The starting design is a 126-residue nanobody that sits against a mostly helical surface of a DUF1798 domain-containing protein from Staphylococcus felis.

Target sequence: MVSNLNQDLLLIKERYTLARNGYQFDFDNEIKPFVQRVDHHMSEFKRYEHEVLGIQYFNQTHFNNLIQLIEDLSITCHYPKTSLKIFMNQYKTVQHHIQMLQ

Starting design: EVQLVESGGGLVQPGGSLRLSCAASGFDIRIYAMSWVRQAPGKGLEWIGRIRFLGRTDYNPSLKSLVTISRDNSKNTLYLQMNSLRAEDTATYYCARLPLNLQSAPGYNLALYDYWGQGTTVTVSS

Every structure and binding outcome here comes from computation, not experiment. Residues are numbered sequentially along each chain, not by an antibody scheme.

In CDR1, the binder's Arg30 rests on target Phe27, and its Ile31 on target Tyr79. In CDR2, Phe53 lies against target Phe27, Val35 and Ile75, Leu54 covers target Lys32, Val35 and Gln36, and Arg56 forms a salt bridge with target Glu71. In CDR3, Leu100 meets target Thr76, Tyr79 and Lys81, Gln103 leans on target Ile75, and Ser104 contacts target Gln68 and Asp72.

## Trial 1: S104D

The bottom line on S104D is poorer predicted binding. Ser104 makes side-chain and backbone hydrogen bonds with target Asp72, whereas the aspartate variant cannot be placed reliably. A carboxylate probably suits this spot badly, since it gives up a hydroxyl donor and faces another acid.

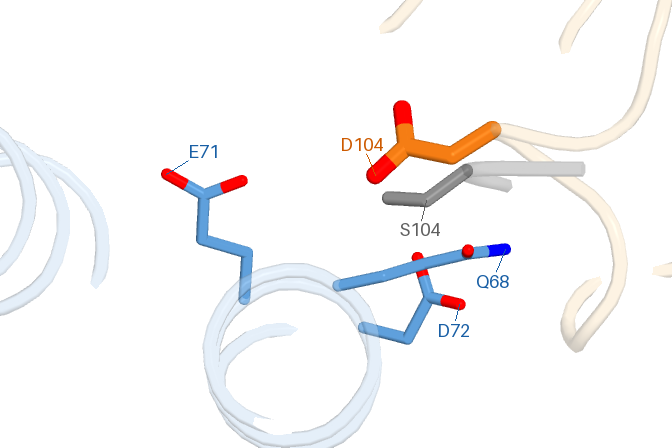
S104D near target Gln68, Glu71 and Asp72, with the old side chain in gray, the new one in orange and target residues in blue. Throughout, dashed lines are the polar contacts of just the one model drawn; only those that persist from model to model count as bonds in the text.

## Trial 2: F53Q

With F53Q in place, the binder is predicted to underperform the starting design. The phenyl ring covers a hydrophobic patch of target Phe27, Val35 and Ile75. With glutamine no dependable pose emerges, suggesting that a flexible polar amide cannot replace that packing.

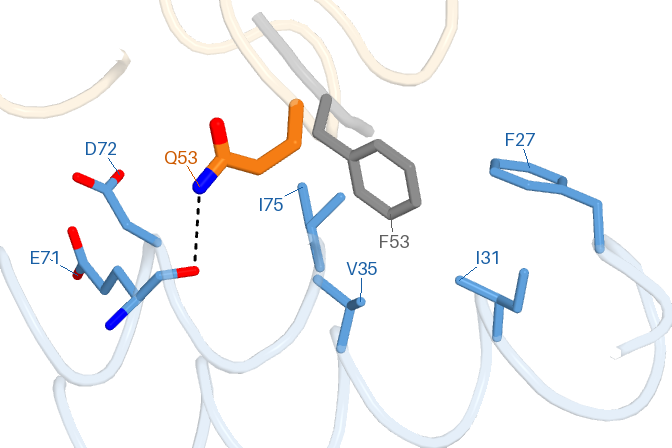
F53Q with target Phe27, Val35, Ile75 and their neighbours.

## Trial 3: L54S

The binder with L54S should bind less avidly than the starting design. Leu54 spans target Lys32, Val35 and Gln36 along one helix. Serine leaves the binding mode uncertain and is probably too short and polar to cover them.

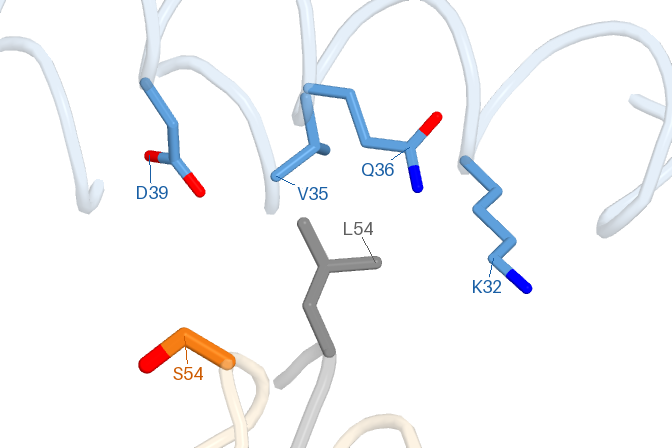
L54S beside target Lys32, Val35, Gln36 and Asp39.

## Trial 4: I31W

For I31W, the computed result is weaker binding. The binder's Ile31 rests against target Tyr79, and the tryptophan variant has no well-defined placement. The indole may simply be too bulky for the space.

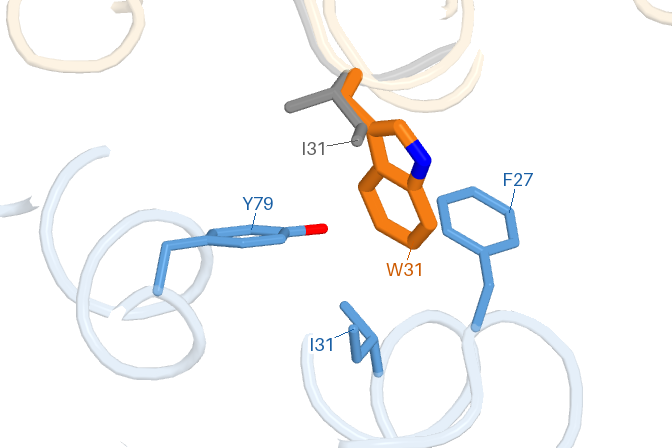
I31W laid onto the earlier design's pose, near target Phe27, Ile31 and Tyr79.

## Trial 5: I31V

Compared with the starting design, the I31V variant is predicted to bind better, and it becomes the current lead. Valine keeps the contact with target Tyr79 using one carbon fewer. A compact hydrophobic group seems sufficient, though the unchanged contact does not explain the gain.

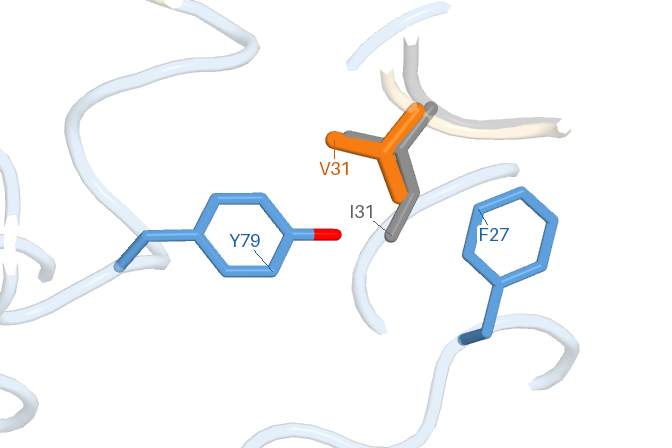
I31V next to target Phe27 and Tyr79.

## Trial 6: Q103G

The verdict on Q103G is improved predicted binding, and the change is kept. Gln103 leans on target Ile75, while glycine gives that up and only grazes target Asp72. The benefit may come from backbone freedom that lets CDR3 settle more comfortably.

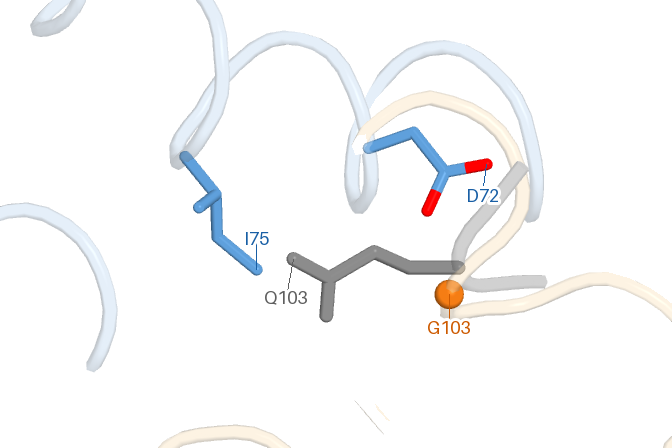
Q103G near target Asp72 and Ile75.

## Trial 7: F53Y

With F53Y in place, the binder is predicted to fall far behind the current lead. The ring keeps target Val35 and Ile75 and gains a hydrogen bond to Glu71, but leaves Phe27. Elsewhere, binder Arg52 gains a salt bridge to target Glu71 and binder Asn101 reaches target Ile86, while binder Leu54 loses target Lys32. The new contacts apparently cannot repay the disturbed packing.

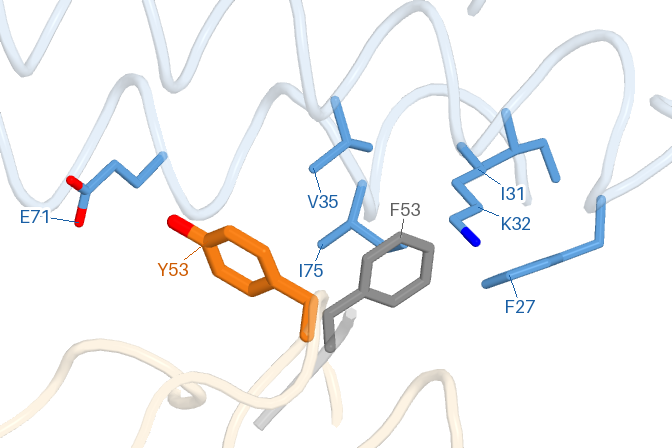
F53Y among target Phe27, Lys32, Val35, Glu71 and Ile75.

## Trial 8: L100M

The binder with L100M should bind more avidly than the current lead, so the change carries forward. Leucine at this stage touches target Thr76 and Tyr79, and methionine holds both while adding Ile75. Binder Gly103 also gains a backbone hydrogen bond to target Asp72. The longer, unbranched side chain probably follows this surface more closely.

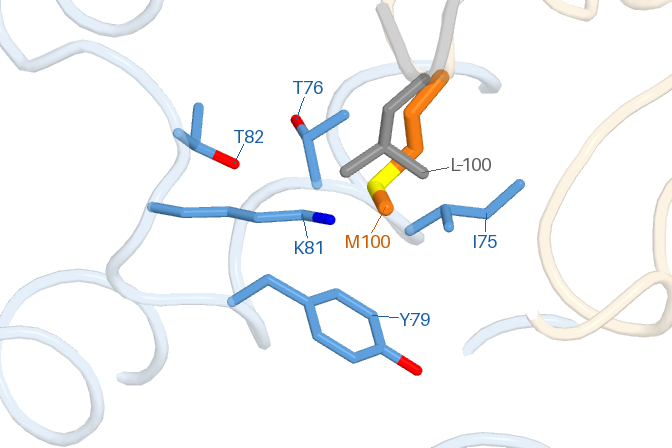
L100M with target Ile75, Thr76, Tyr79 and Lys81.

## Trial 9: L102I

Computation gives L102I weaker binding than the current lead. Leucine and isoleucine both make only marginal contact with target Asp72, so the interface offers no clear reason.

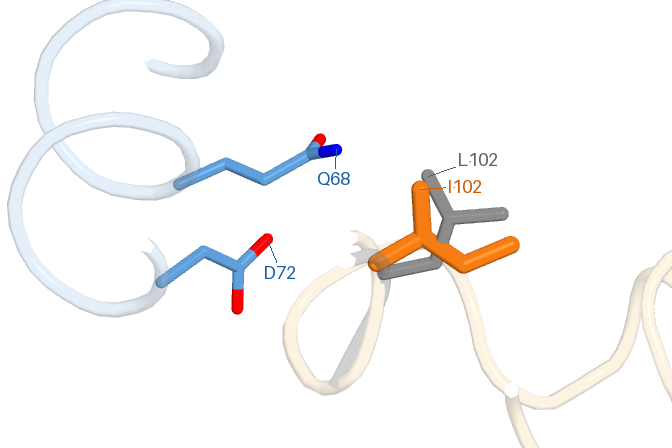
L102I near target Gln68 and Asp72.

## Trial 10: S104H

Set against the current lead, the S104H variant is predicted to bind far worse. Ser104 now lies against target Gln68 and hydrogen-bonds to both Glu71 and Asp72. Histidine yields no trustworthy pose, perhaps because its ring cannot fit where the small hydroxyl does.

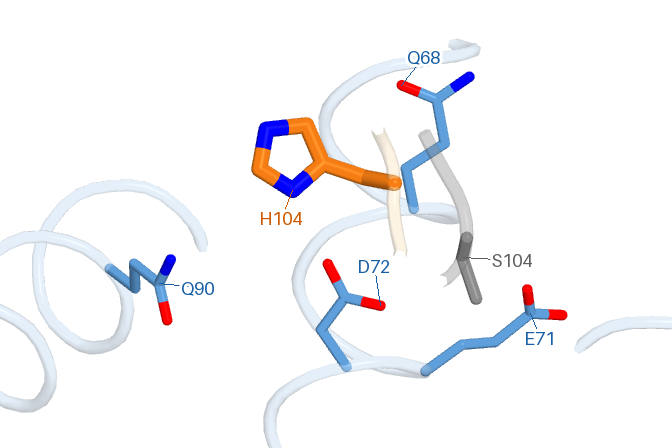
S104H with target Gln68, Glu71, Asp72 and Gln90.

## Trial 11: F53Y

The bottom line on F53Y, now alongside Met100, is poorer predicted binding. Phe53 contacts target Phe27, Ile31, Val35 and Ile75, and tyrosine trades the first two for Glu71. Binder Val31 picks up target Phe27, but binder Leu54 again loses target Lys32. In both backgrounds, the hydroxyl seems to draw the ring off its hydrophobic patch.

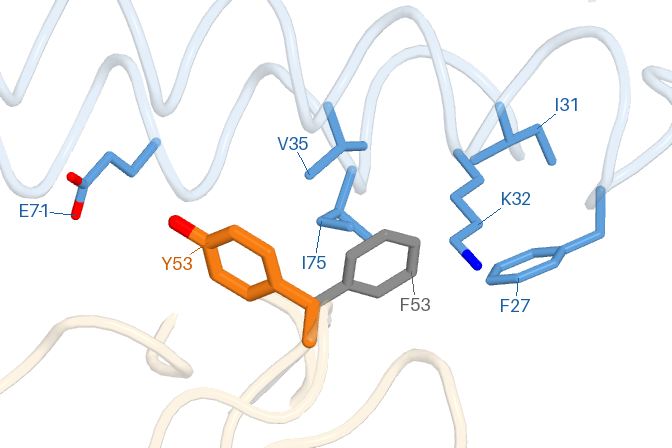
F53Y beside target Phe27, Ile31, Val35, Glu71 and Ile75.

## Trial 12: A105S

With A105S in place, the binder roughly matches the current lead in predicted binding, and alanine stays. Either residue only skims target Gln68 and Asp72, so the added hydroxyl appears to find no useful partner.

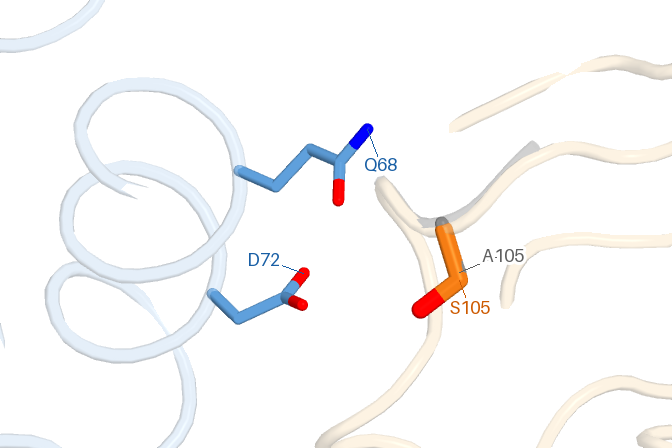
A105S near target Gln68 and Asp72.

## Trial 13: L102E

The binder with L102E should bind about as avidly as the current lead, and the change is not adopted. Glutamate, like leucine, hardly reaches target Asp72, which may be why its charge is tolerated. Binder Leu54 loses its contact with target Lys32, here without evident cost.

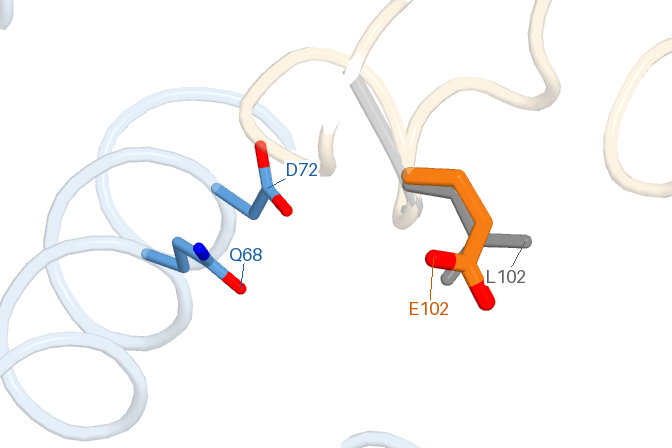
L102E alongside target Gln68 and Asp72.

## Trial 14: V31T

For V31T, the computed result is weaker binding. Valine sits on target Tyr79, whereas threonine contacts target Phe27 instead. The two are similar in shape, so swapping a methyl for a hydroxyl probably costs useful nonpolar contact with the tyrosine ring.

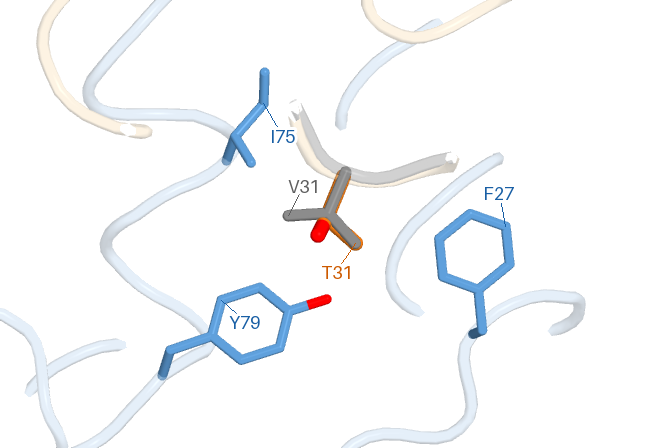
V31T with target Phe27, Ile75 and Tyr79.

## Trial 15: L102H

Compared with the current lead, the L102H variant is predicted to bind worse. Histidine brushes target Asp72 just as leucine does, and the contacts do not show why it fares worse when glutamate is tolerated.

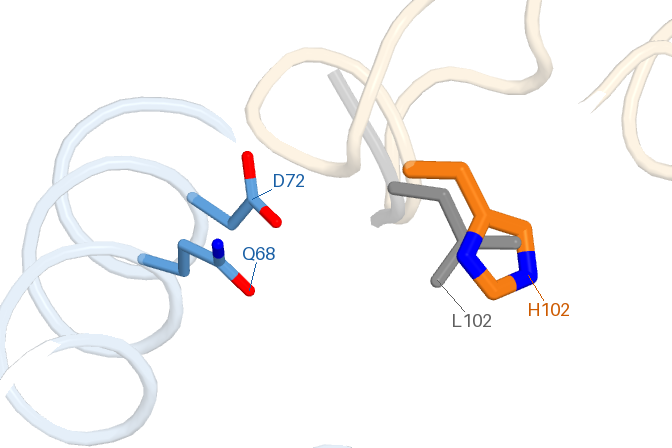
L102H next to target Gln68 and Asp72.

## Trial 16: M100T

The verdict on M100T is much poorer predicted binding. Methionine stretches across target Ile75, Thr76 and Tyr79, and with threonine the complex cannot be modelled with confidence. A short, polar, branched residue probably lacks the hydrophobic reach of methionine or leucine.

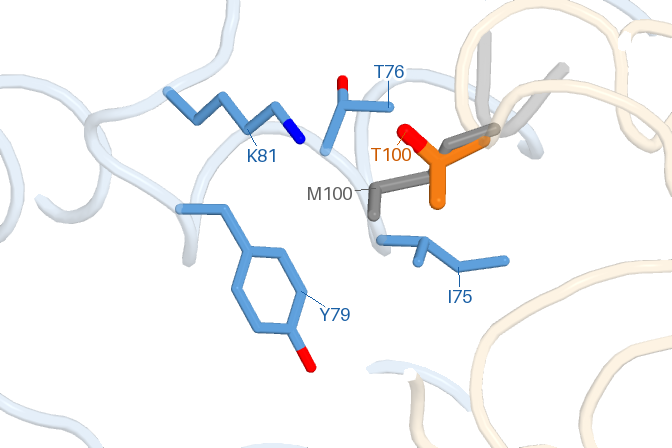
M100T beside target Ile75, Thr76, Tyr79 and Lys81.

## Trial 17: S104I

With S104I in place, the binder is predicted to underperform the current lead by a wide margin, and its placement is unresolved. Isoleucine's side chain cannot replace serine's hydrogen bonds to target Glu71 and Asp72. Acidic, aromatic and aliphatic replacements all lose, which points to a need for both small size and a hydroxyl.

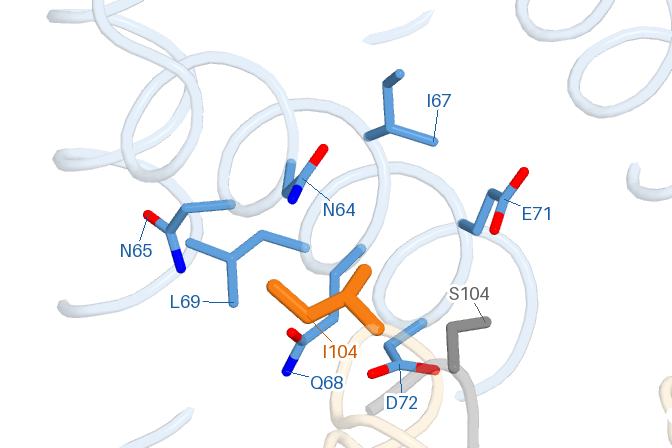
S104I laid onto the earlier design's pose, near target Gln68, Glu71, Asp72 and their neighbours.

## Trial 18: N101Y

The binder with N101Y should bind more avidly than the current lead, and it takes over that role. Asparagine only skirts target Asp72, Thr76, Ile86 and Gln90. Tyrosine settles against Ile86 and makes a backbone hydrogen bond with Gln90, so the larger residue probably engages surface that asparagine leaves mostly unused.

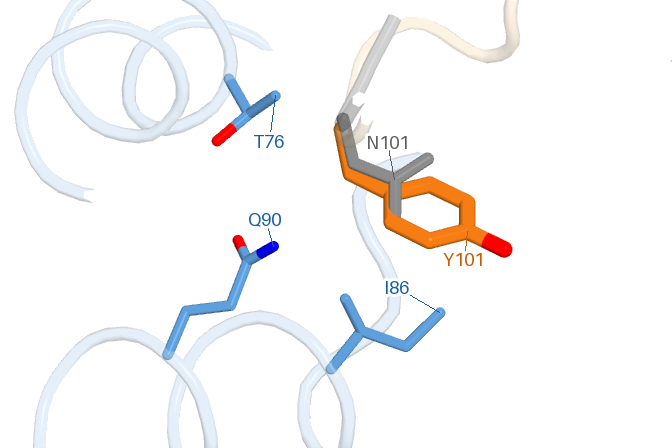
N101Y with target Thr76, Ile86 and Gln90.

## Trial 19: Y101F

Computation gives Y101F weaker binding, so tyrosine stays. Phenylalanine retains the packing against target Ile86 but loses the backbone hydrogen bond with target Gln90. Since the residues differ only by a hydroxyl, that group probably supports the bond, perhaps by positioning the loop.

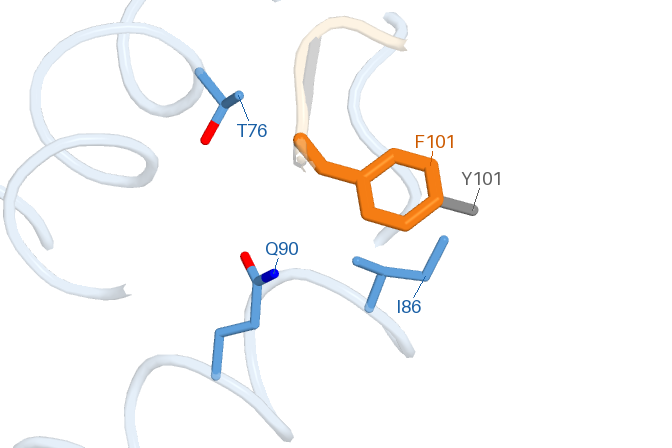
Y101F beside target Thr76, Ile86 and Gln90.

## The final design and what the target favors

The best design is I31V+L100M+N101Y+Q103G. It is predicted to bind far better than the starting design, and its interface is modelled with confidence.

Final sequence: EVQLVESGGGLVQPGGSLRLSCAASGFDIRVYAMSWVRQAPGKGLEWIGRIRFLGRTDYNPSLKSLVTISRDNSKNTLYLQMNSLRAEDTATYYCARLPMYLGSAPGYNLALYDYWGQGTTVTVSS

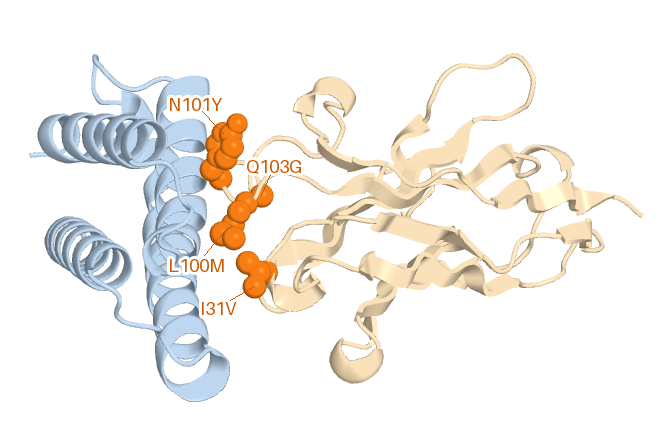
The whole final complex, with the target in pale blue, the binder in pale orange and the side chains that differ from the start as orange spheres.

The predictions favor well-fitted nonpolar side chains over the target's hydrophobic surface. That means phenylalanine at binder position 53 against target Phe27, Ile31, Val35 and Ile75, with leucine beside it at 54. Around target Tyr79, they favor a compact valine at binder position 31 and a long, flexible methionine at 100. Tyrosine at 101 extends the interface to target Ile86 and Gln90.

Near the acidic target residues Glu71 and Asp72, the models prefer small residues that make hydrogen bonds, namely glycine at binder position 103 and serine at 104. Binder Arg56 forms salt bridges with target Asp39 and Glu71, and binder Arg30 rests on target Phe27, though no trial tests either arginine.

In the binder, the predictions argue most strongly against replacing Ser104, putting threonine at 100 or adding a hydroxyl to Phe53. They also disfavor polar residues at 31, 53 and 54, a bulky ring at 31, and removing the hydroxyl of Tyr101. Positions 102 and 105 lie at the fringe of the interface, and none of the changes tried there improves predicted binding.